Biochemist: The target is a DapH/DapD/GlmU-related protein from Clostridia.

Target sequence: MWIGHNAVIMAGVTLGHGAVVGAGAVVTHDVAPYEIVGGVPARHIGWRYGEDTIAALLRIQWWDWSHEELQERLRDFDDVASFCAKYDTGVR

Starting minibinder: SESLMEREFKKKLKKVPKGEPQVFEVKEHRLAVLITKEGLMFFGPKKYSKEAIELIKLMVELHNEFFENQ

Predicted structure:
């Protein structure tokens, strides 16, 4: 989940894994997994990935990785297509 | 009042302007945070508890404060 500088998250708001909050956004409602929001008040901009990519990420379950695994694999998060190709056992 | 977690997170913030992004961990919530000047990247559970969301909000506030006053 990315939260840009100067973002404000209001009380009681929930944030989905892999969500993106743009810099300076004021988040007044819940943010879905992999949803991109921005602005004041924050509004839906789009989705980080298409449905097939999100399904691959759900299979990989990178959020269950150990801290050591995350540190070793941190660069792999730069490109989602390469990341999914490397770690998704259901995609050939 | 300032918690031990807040104090340790602030120590990591001070290192960011001088060099590389910093990693901060809150093991009680299975939360890892990559700290950069441009923002925070959170690695955590599939679903964040209310307590984890409050910690995330606190870290965002501290980050905003620190880089606004640099």
């Amino acid at each position: 989940m990315w939260i840009g500088h100067n973002a404000v998250i209001m009380a009681g708001v929930t944030l989905g894994h892999g969500a993106v909050v743009g810099a300076g956004a004021v988040v007044t409602h819940d943010v879905a997994p992999y949803e991109i929001v921005g602005g004041v008040p924050a509004r839906h901009i789009g989705w980080r990935y298409g449905e097939d990519t999100i399904a691959a990420l759900l299979r990989i379950q990178w959020w269950d990785w150990s801290h050591e695994e995350l540190q070793e694999r941190l660069r792999d998060f730069d490109d989602v297509a390469s990341f999914c190709a490397k770690y998704d056992t259901g995609v050939r | 009042s300032e918690s031990l977690m807040e104090r340790e997170f602030k120590k990591k913030l001070k290192k960011v302007p001088k060099g590389e992004p910093q990693v901060f961990e809150v093991k009680e919530h299975r939360l890892a945070v990559l700290i950069t000047k441009e923002g925070l990247m959170f690695f955590g559970p599939k679903k964040y508890s209310k307590e984890a969301i409050e910690l995330i909000k606190l870290m965002v506030e501290l980050h905003n404060e620190f880089f606004e006053n640099q």

Structural biologist: Every structure and outcome here is a computational prediction, and none has been confirmed by experiment.

Biochemist: What does Tyr48Trp + Ile53Leu do to the binder?

Structural biologist: It gives a predicted loss. Loop residue Tyr48 rests against the target's Met1 and His17, and Ile53, in the second helix, against its Leu15. A larger ring or different branching may fit poorly, but the variant has no reliable placement to show which. The starting design remains our template, the best so far.

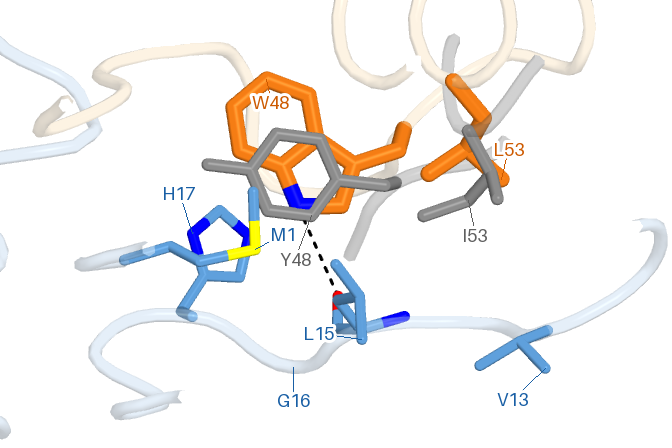
Tyr48Trp + Ile53Leu near target Met1, Leu15 and His17, with old side chains gray, new ones orange and target residues blue. Dashes in these pictures mark polar contacts in a single prediction; the text goes by what most predictions agree on, which may be fewer bonds.

Biochemist: And Lys12Tyr + Glu25Val?

Structural biologist: That is computed to be unfavorable. Lys12, in the first helix, makes no lasting contact, and Glu25, on the first strand, only grazes the target's His67. The binding mode becomes uncertain, which such sparse contacts don't explain.

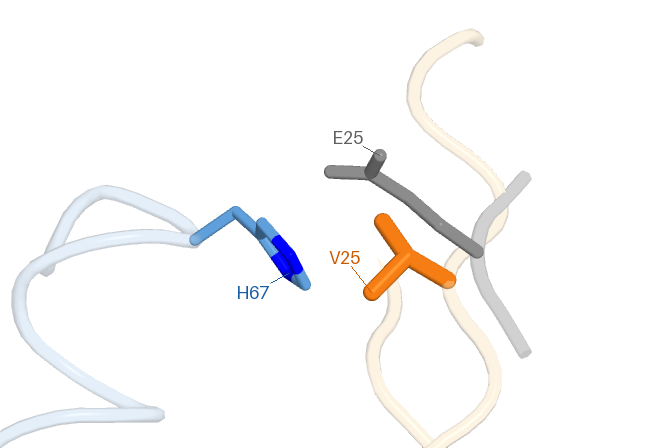
Glu25Val beside target His67.

Biochemist: How does Lys46Gly fare?

Structural biologist: It brings a predicted loss. This loop lysine lies against the target's His17 and Trp63, and its backbone hydrogen-bonds to His17. Glycine removes the side chain and may loosen the loop, and the variant has no dependable pose.

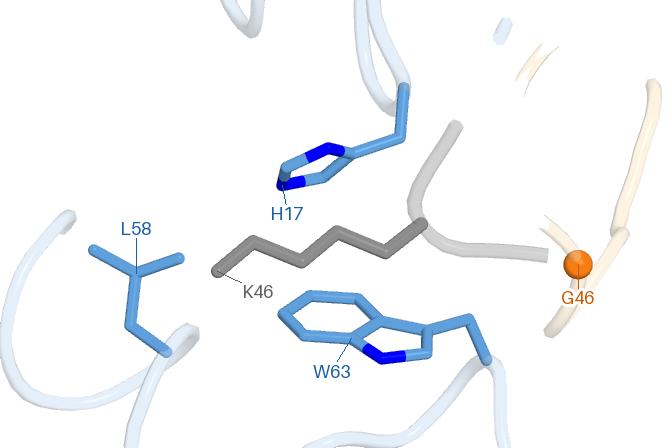
Lys46Gly, overlaid on the earlier pose, near target His17 and Trp63.

Biochemist: What about Phe43Met?

Structural biologist: The swap is computed to be unfavorable. From the third strand, Phe43 nestles among the target's Trp62, Leu70 and Phe77. Flexible methionine probably fills this hydrophobic patch less well than a flat ring, though its placement is uncertain.

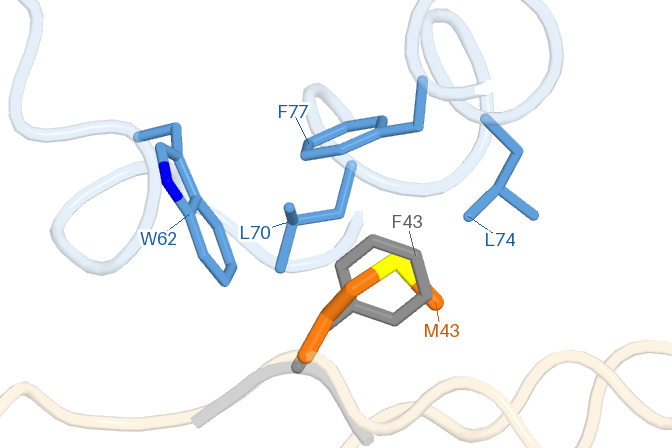
Phe43Met among target Trp62, Leu70, Leu74 and Phe77.

Biochemist: On that same strand, Leu40Ile?

Structural biologist: A predicted gain, so it enters the template. Both residues make the same backbone hydrogen bond with the target's Ile3, but beta-branched isoleucine favors strands and may steady the pairing. Elsewhere, binder Glu25 now hydrogen-bonds to target His67, binder Arg30 to the backbone of target Trp63, and binder Phe67 meets target His5.

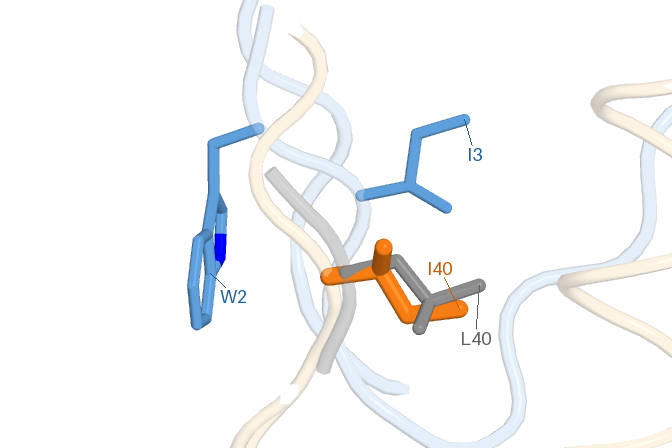
Leu40Ile beside target Trp2 and Ile3.

Biochemist: What comes of Phe43Met + Tyr48Glu?

Structural biologist: A large predicted loss, with no trustworthy pose. The binder gives up one ring at the target's hydrophobic patch, where it now also reaches Leu74, and another beside the target's Met1 and His17. Phe43Met is unfavorable alone in the earlier template, so the glutamate's share is unclear.

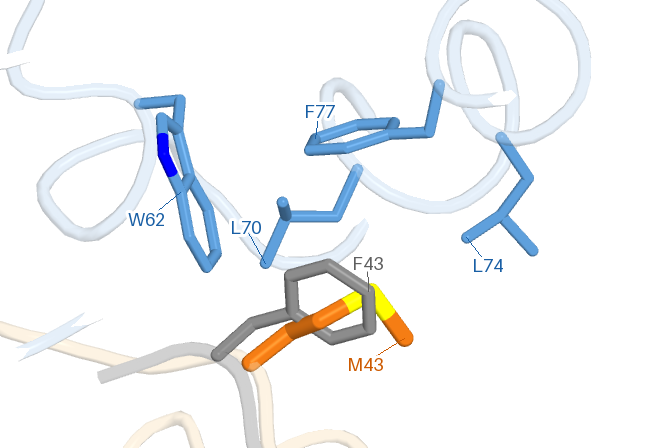
Phe43Met near target Trp62, Leu70, Leu74 and Phe77.

Biochemist: And Glu38Leu + Lys46Trp?

Structural biologist: This pair is computed to be strongly unfavorable. Loop residue Glu38 leans on the target's Trp2 and pairs backbones with its His5. Tryptophan may be too bulky for the lysine's place by target His17 and Trp63, but the complex is too uncertain to blame either swap.

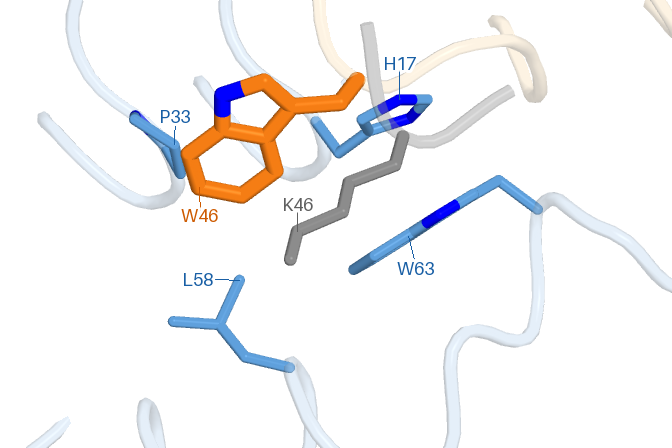
Lys46Trp near target His17 and Trp63.

Biochemist: How about Glu25Val + Glu38Lys?

Structural biologist: The predicted loss is large. Lys38 keeps the glutamate's contacts, and binder Lys57 gains a hydrogen bond to the backbone of target Met10. Val25 still touches the target's His67 but cannot hydrogen-bond to it. That may matter, as may removing two negative charges.

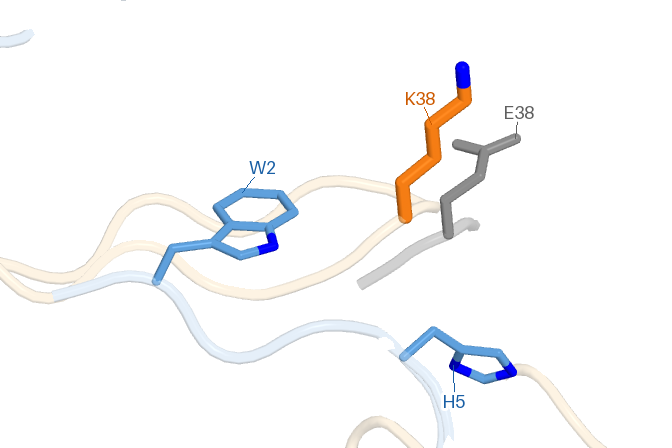
Glu38Lys beside target Trp2 and His5.

Biochemist: What does Val23Tyr + Lys46His give?

Structural biologist: A large predicted loss, and the binder has no convincing placement. Val23, on the first strand, meets the target's Leu74, where tyrosine might crowd. Histidine may lack the lysine's reach along target His17 and Trp63. Either could be responsible.

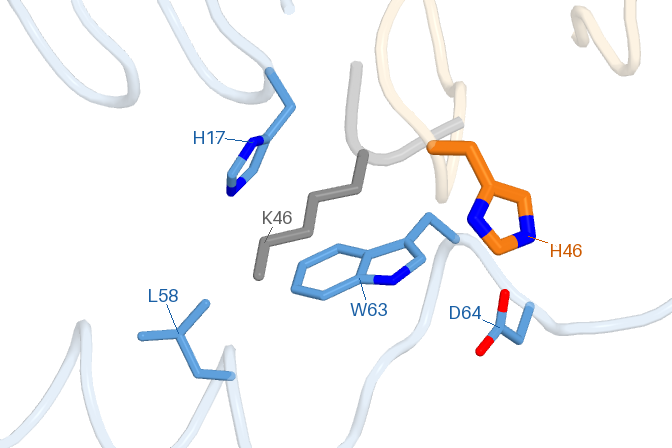
Lys46His, overlaid on the earlier pose, near target His17 and Trp63.

Biochemist: And Pro45Ile + Val60Lys?

Structural biologist: They are computed to be highly unfavorable. Loop residue Pro45 only brushes the target's His17 and Trp63, while Val60, in the second helix, sits against its Ile3. Burying a charge or losing proline's rigidity could each hurt, and no reliable pose settles it.

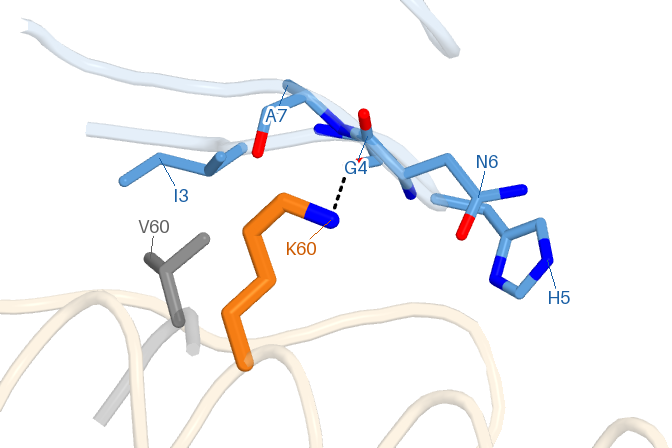
Val60Lys near target Ile3, Gly4 and His5.

Biochemist: What happens with Glu25Gln alone?

Structural biologist: A large predicted loss. Glu25 touches and hydrogen-bonds to the target's His67. Glutamine is similar in size and can also hydrogen-bond, yet the pose becomes doubtful, suggesting that the negative charge matters.

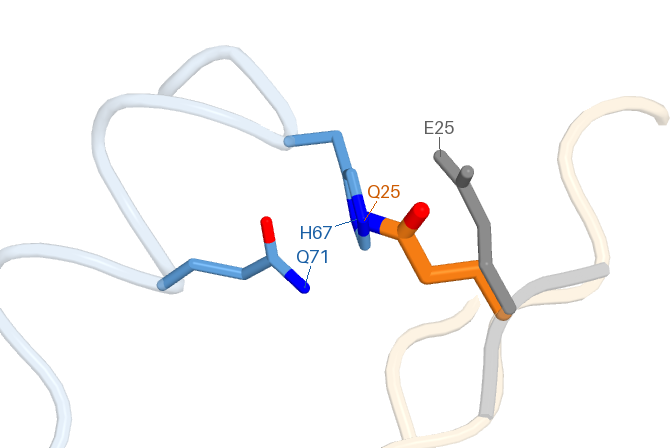
Glu25Gln, overlaid on the earlier pose, near target His67 and Gln71.

Biochemist: What about Leu34Lys + Met41Glu?

Structural biologist: That is a large predicted gain, and both swaps join the template. On the second strand, Leu34 has no steady contact by this stage, whereas lysine forms a salt bridge with the target's Asp78. On the third, Met41 lies against target Met1 and Trp2. Glutamate still touches Trp2, hydrogen-bonds to the backbone of both, and forms a salt bridge with target Arg48.

Binder Arg30 also gains a hydrogen bond to the backbone of target Trp65, while binder Phe67 leaves target His5. Matching charges probably helps, though the credit cannot be divided.

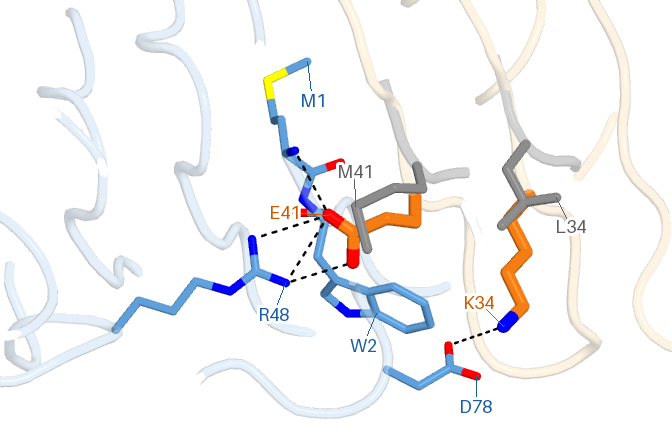
Met41Glu and Leu34Lys with target Met1, Trp2, Arg48 and Asp78.

Biochemist: How does Glu25Asp + Lys57Arg turn out?

Structural biologist: It is computed to be favorable, and both swaps are kept. Aspartate preserves the charge and the hydrogen bonds Glu25 now makes to the target's His67 and Gln71, though it lies less against Gln71. In the second helix, Lys57 touches only target Ile9. Arginine hydrogen-bonds to that residue's backbone and extends across Met10 and Ala11. That broader contact is a plausible cause, but this round doesn't isolate it.

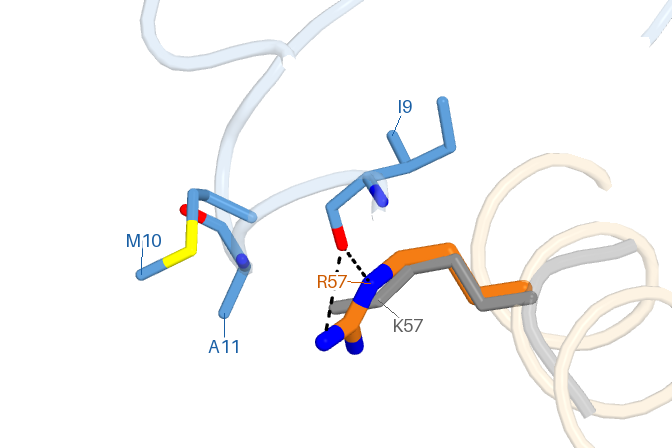
Lys57Arg beside target Ile9, Met10 and Ala11.

Biochemist: And Glu38Leu + Gly44Phe?

Structural biologist: A large predicted loss. Leu38 retains the glutamate's contacts. Loop residue Gly44 hardly meets the target, whereas phenylalanine reaches its Met1 and His17, with a backbone hydrogen bond to the latter. Binder Lys34 and Glu41 add contacts too. However, binder Lys46 and Tyr48 no longer lie against His17, and binder Ile53 leaves target Leu15. The new ring may displace its neighbors, though Leu38 could contribute.

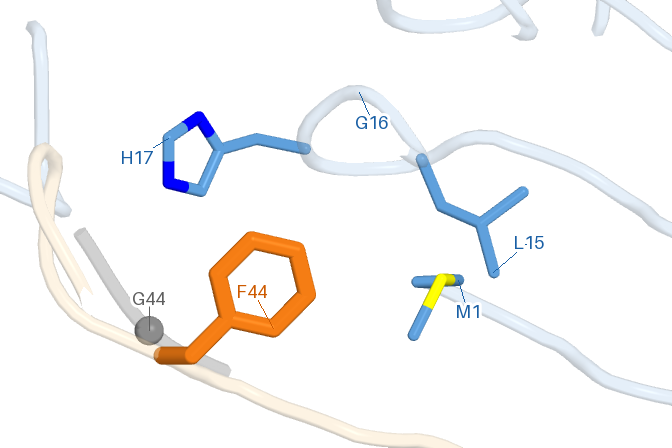
Gly44Phe near target Met1, Leu15 and His17.

Biochemist: What does Leu31Ile do?

Structural biologist: The prediction is essentially unchanged, and the template keeps leucine. Either residue, on the second strand, merely skims the target's His67, so there seems little to alter.

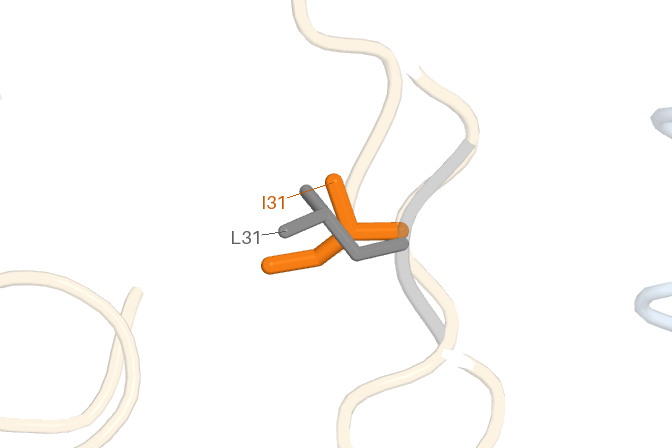
Leu31Ile, with no target residue near enough to draw.

Biochemist: What about Arg57Met?

Structural biologist: It is computed to be strongly unfavorable. Methionine still touches the target's Ile9, but loses the backbone hydrogen bond and the reach to Met10 and Ala11. Binder Phe43 regains target Trp62, yet binder Tyr48, Ile53 and Asn64 lose their links to target His17, Leu15 and Ala7, respectively. Arginine's polar tip may help seat the whole helix.

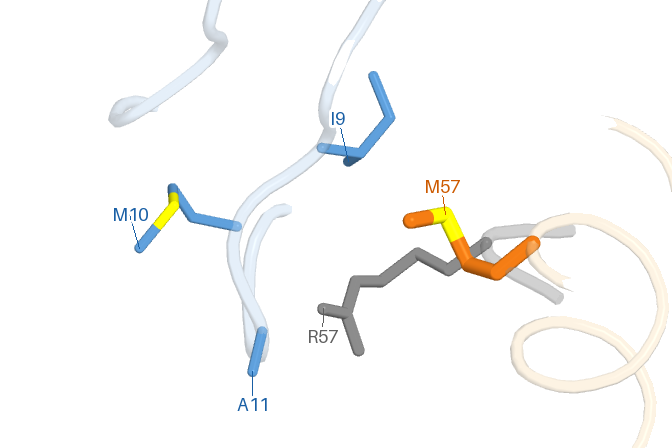
Arg57Met beside target Ile9, Met10 and Ala11.

Biochemist: And Leu31Phe + Arg57Ile?

Structural biologist: That gives a predicted loss. Phe31 makes no sustained contact, and Ile57 keeps only the contact with target Ile9, without the hydrogen bond. This fits a preference for arginine, although the swaps aren't separated.

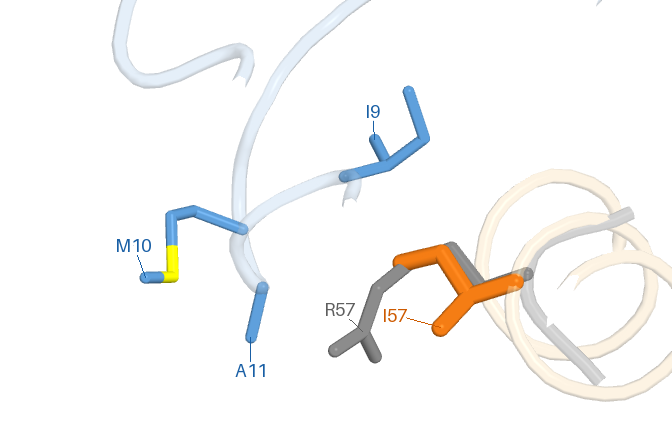
Arg57Ile beside target Ile9, Met10 and Ala11.

Biochemist: How does Ile40Leu + Asn64Glu fare?

Structural biologist: The predicted loss is large. Leu40 loses the backbone pairing with target Ile3. In the second helix, Asn64 hydrogen-bonds to the backbone of target Asn6 and Ala7, whereas the longer glutamate bonds to Asn6, touches His5 and misses Ala7. Binder Asp25 and Arg30 gain contacts, but Glu38, Glu41 and Lys46 lose some, suggesting a shifted interface. The earlier preference for Ile40 suggests that reverting it contributes.

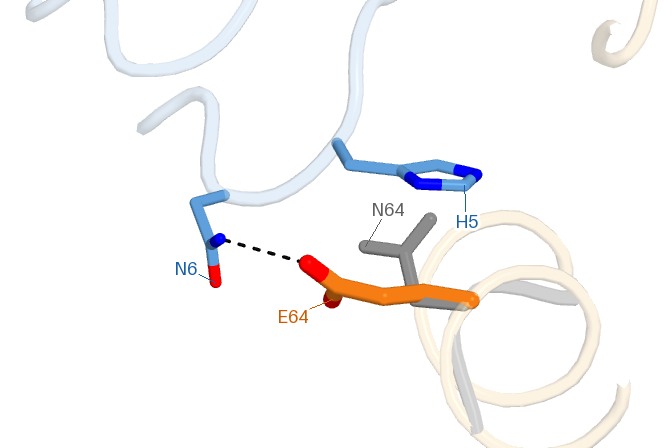
Asn64Glu near target His5 and Asn6, with the old binder overlaid on the new pose.

Biochemist: What about Glu54Lys?

Structural biologist: It is computed to be neutral, so the template stays. Glu54, in the second helix, scarcely reaches the target's Gly12, and lysine finds no steady partner. Charge seems to matter little here.

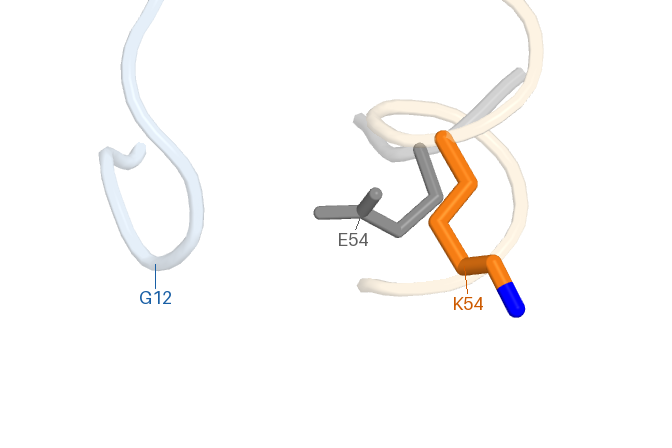
Glu54Lys near target Gly12.

Biochemist: Which design comes out best overall?

Structural biologist: The one carrying Glu25Asp + Leu34Lys + Leu40Ile + Met41Glu + Lys57Arg. It shows a large predicted gain over the start, with a confidently modelled interface.

Final sequence: SESLMEREFKKKLKKVPKGEPQVFDVKEHRLAVKITKEGIEFFGPKKYSKEAIELIRLMVELHNEFFENQ

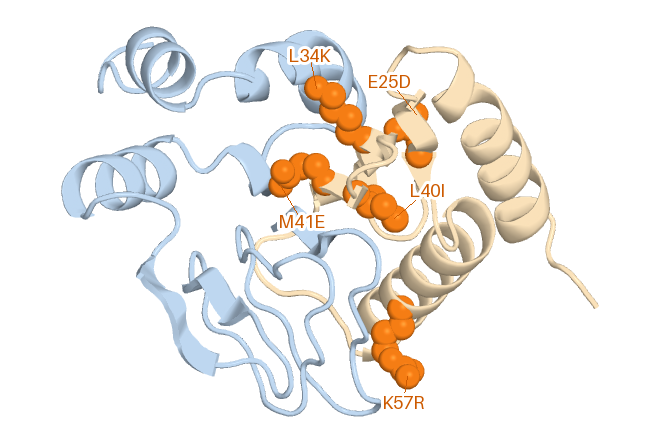
The final complex, with the target pale blue, the binder pale orange and side chains that differ from the start as orange spheres.

Biochemist: So what does this target want from a binder?

Structural biologist: The predictions favor backbone pairing with the target's first residues, through binder Glu38, Ile40 and Phe42, with isoleucine preferred to leucine at 40. They favor aromatic Phe43 against the target's Leu70, Leu74 and Phe77, and retaining Lys46 and Tyr48 by its His17. Along the binder's helix, the best design keeps hydrophobic Ile53, Ile56 and Val60 against target Leu15, Met1 and Ile3, and polar His63 and Asn64 by target His5 and Asn6.

Around that core, they favor charged residues with specific partners: an acid at binder position 25 for target His67 and Gln71, arginine at 57 for the backbone of target Ile9, and Lys34 together with Glu41 for target Asp78 and Arg48.

They disfavor removing the charge at 25 or 57, the ring at 43 or the side chain at 46. Bulk at 44 or 46 and charge at 60 also look risky, though these appear only in paired swaps. Peripheral positions 31 and 54 seem to offer little.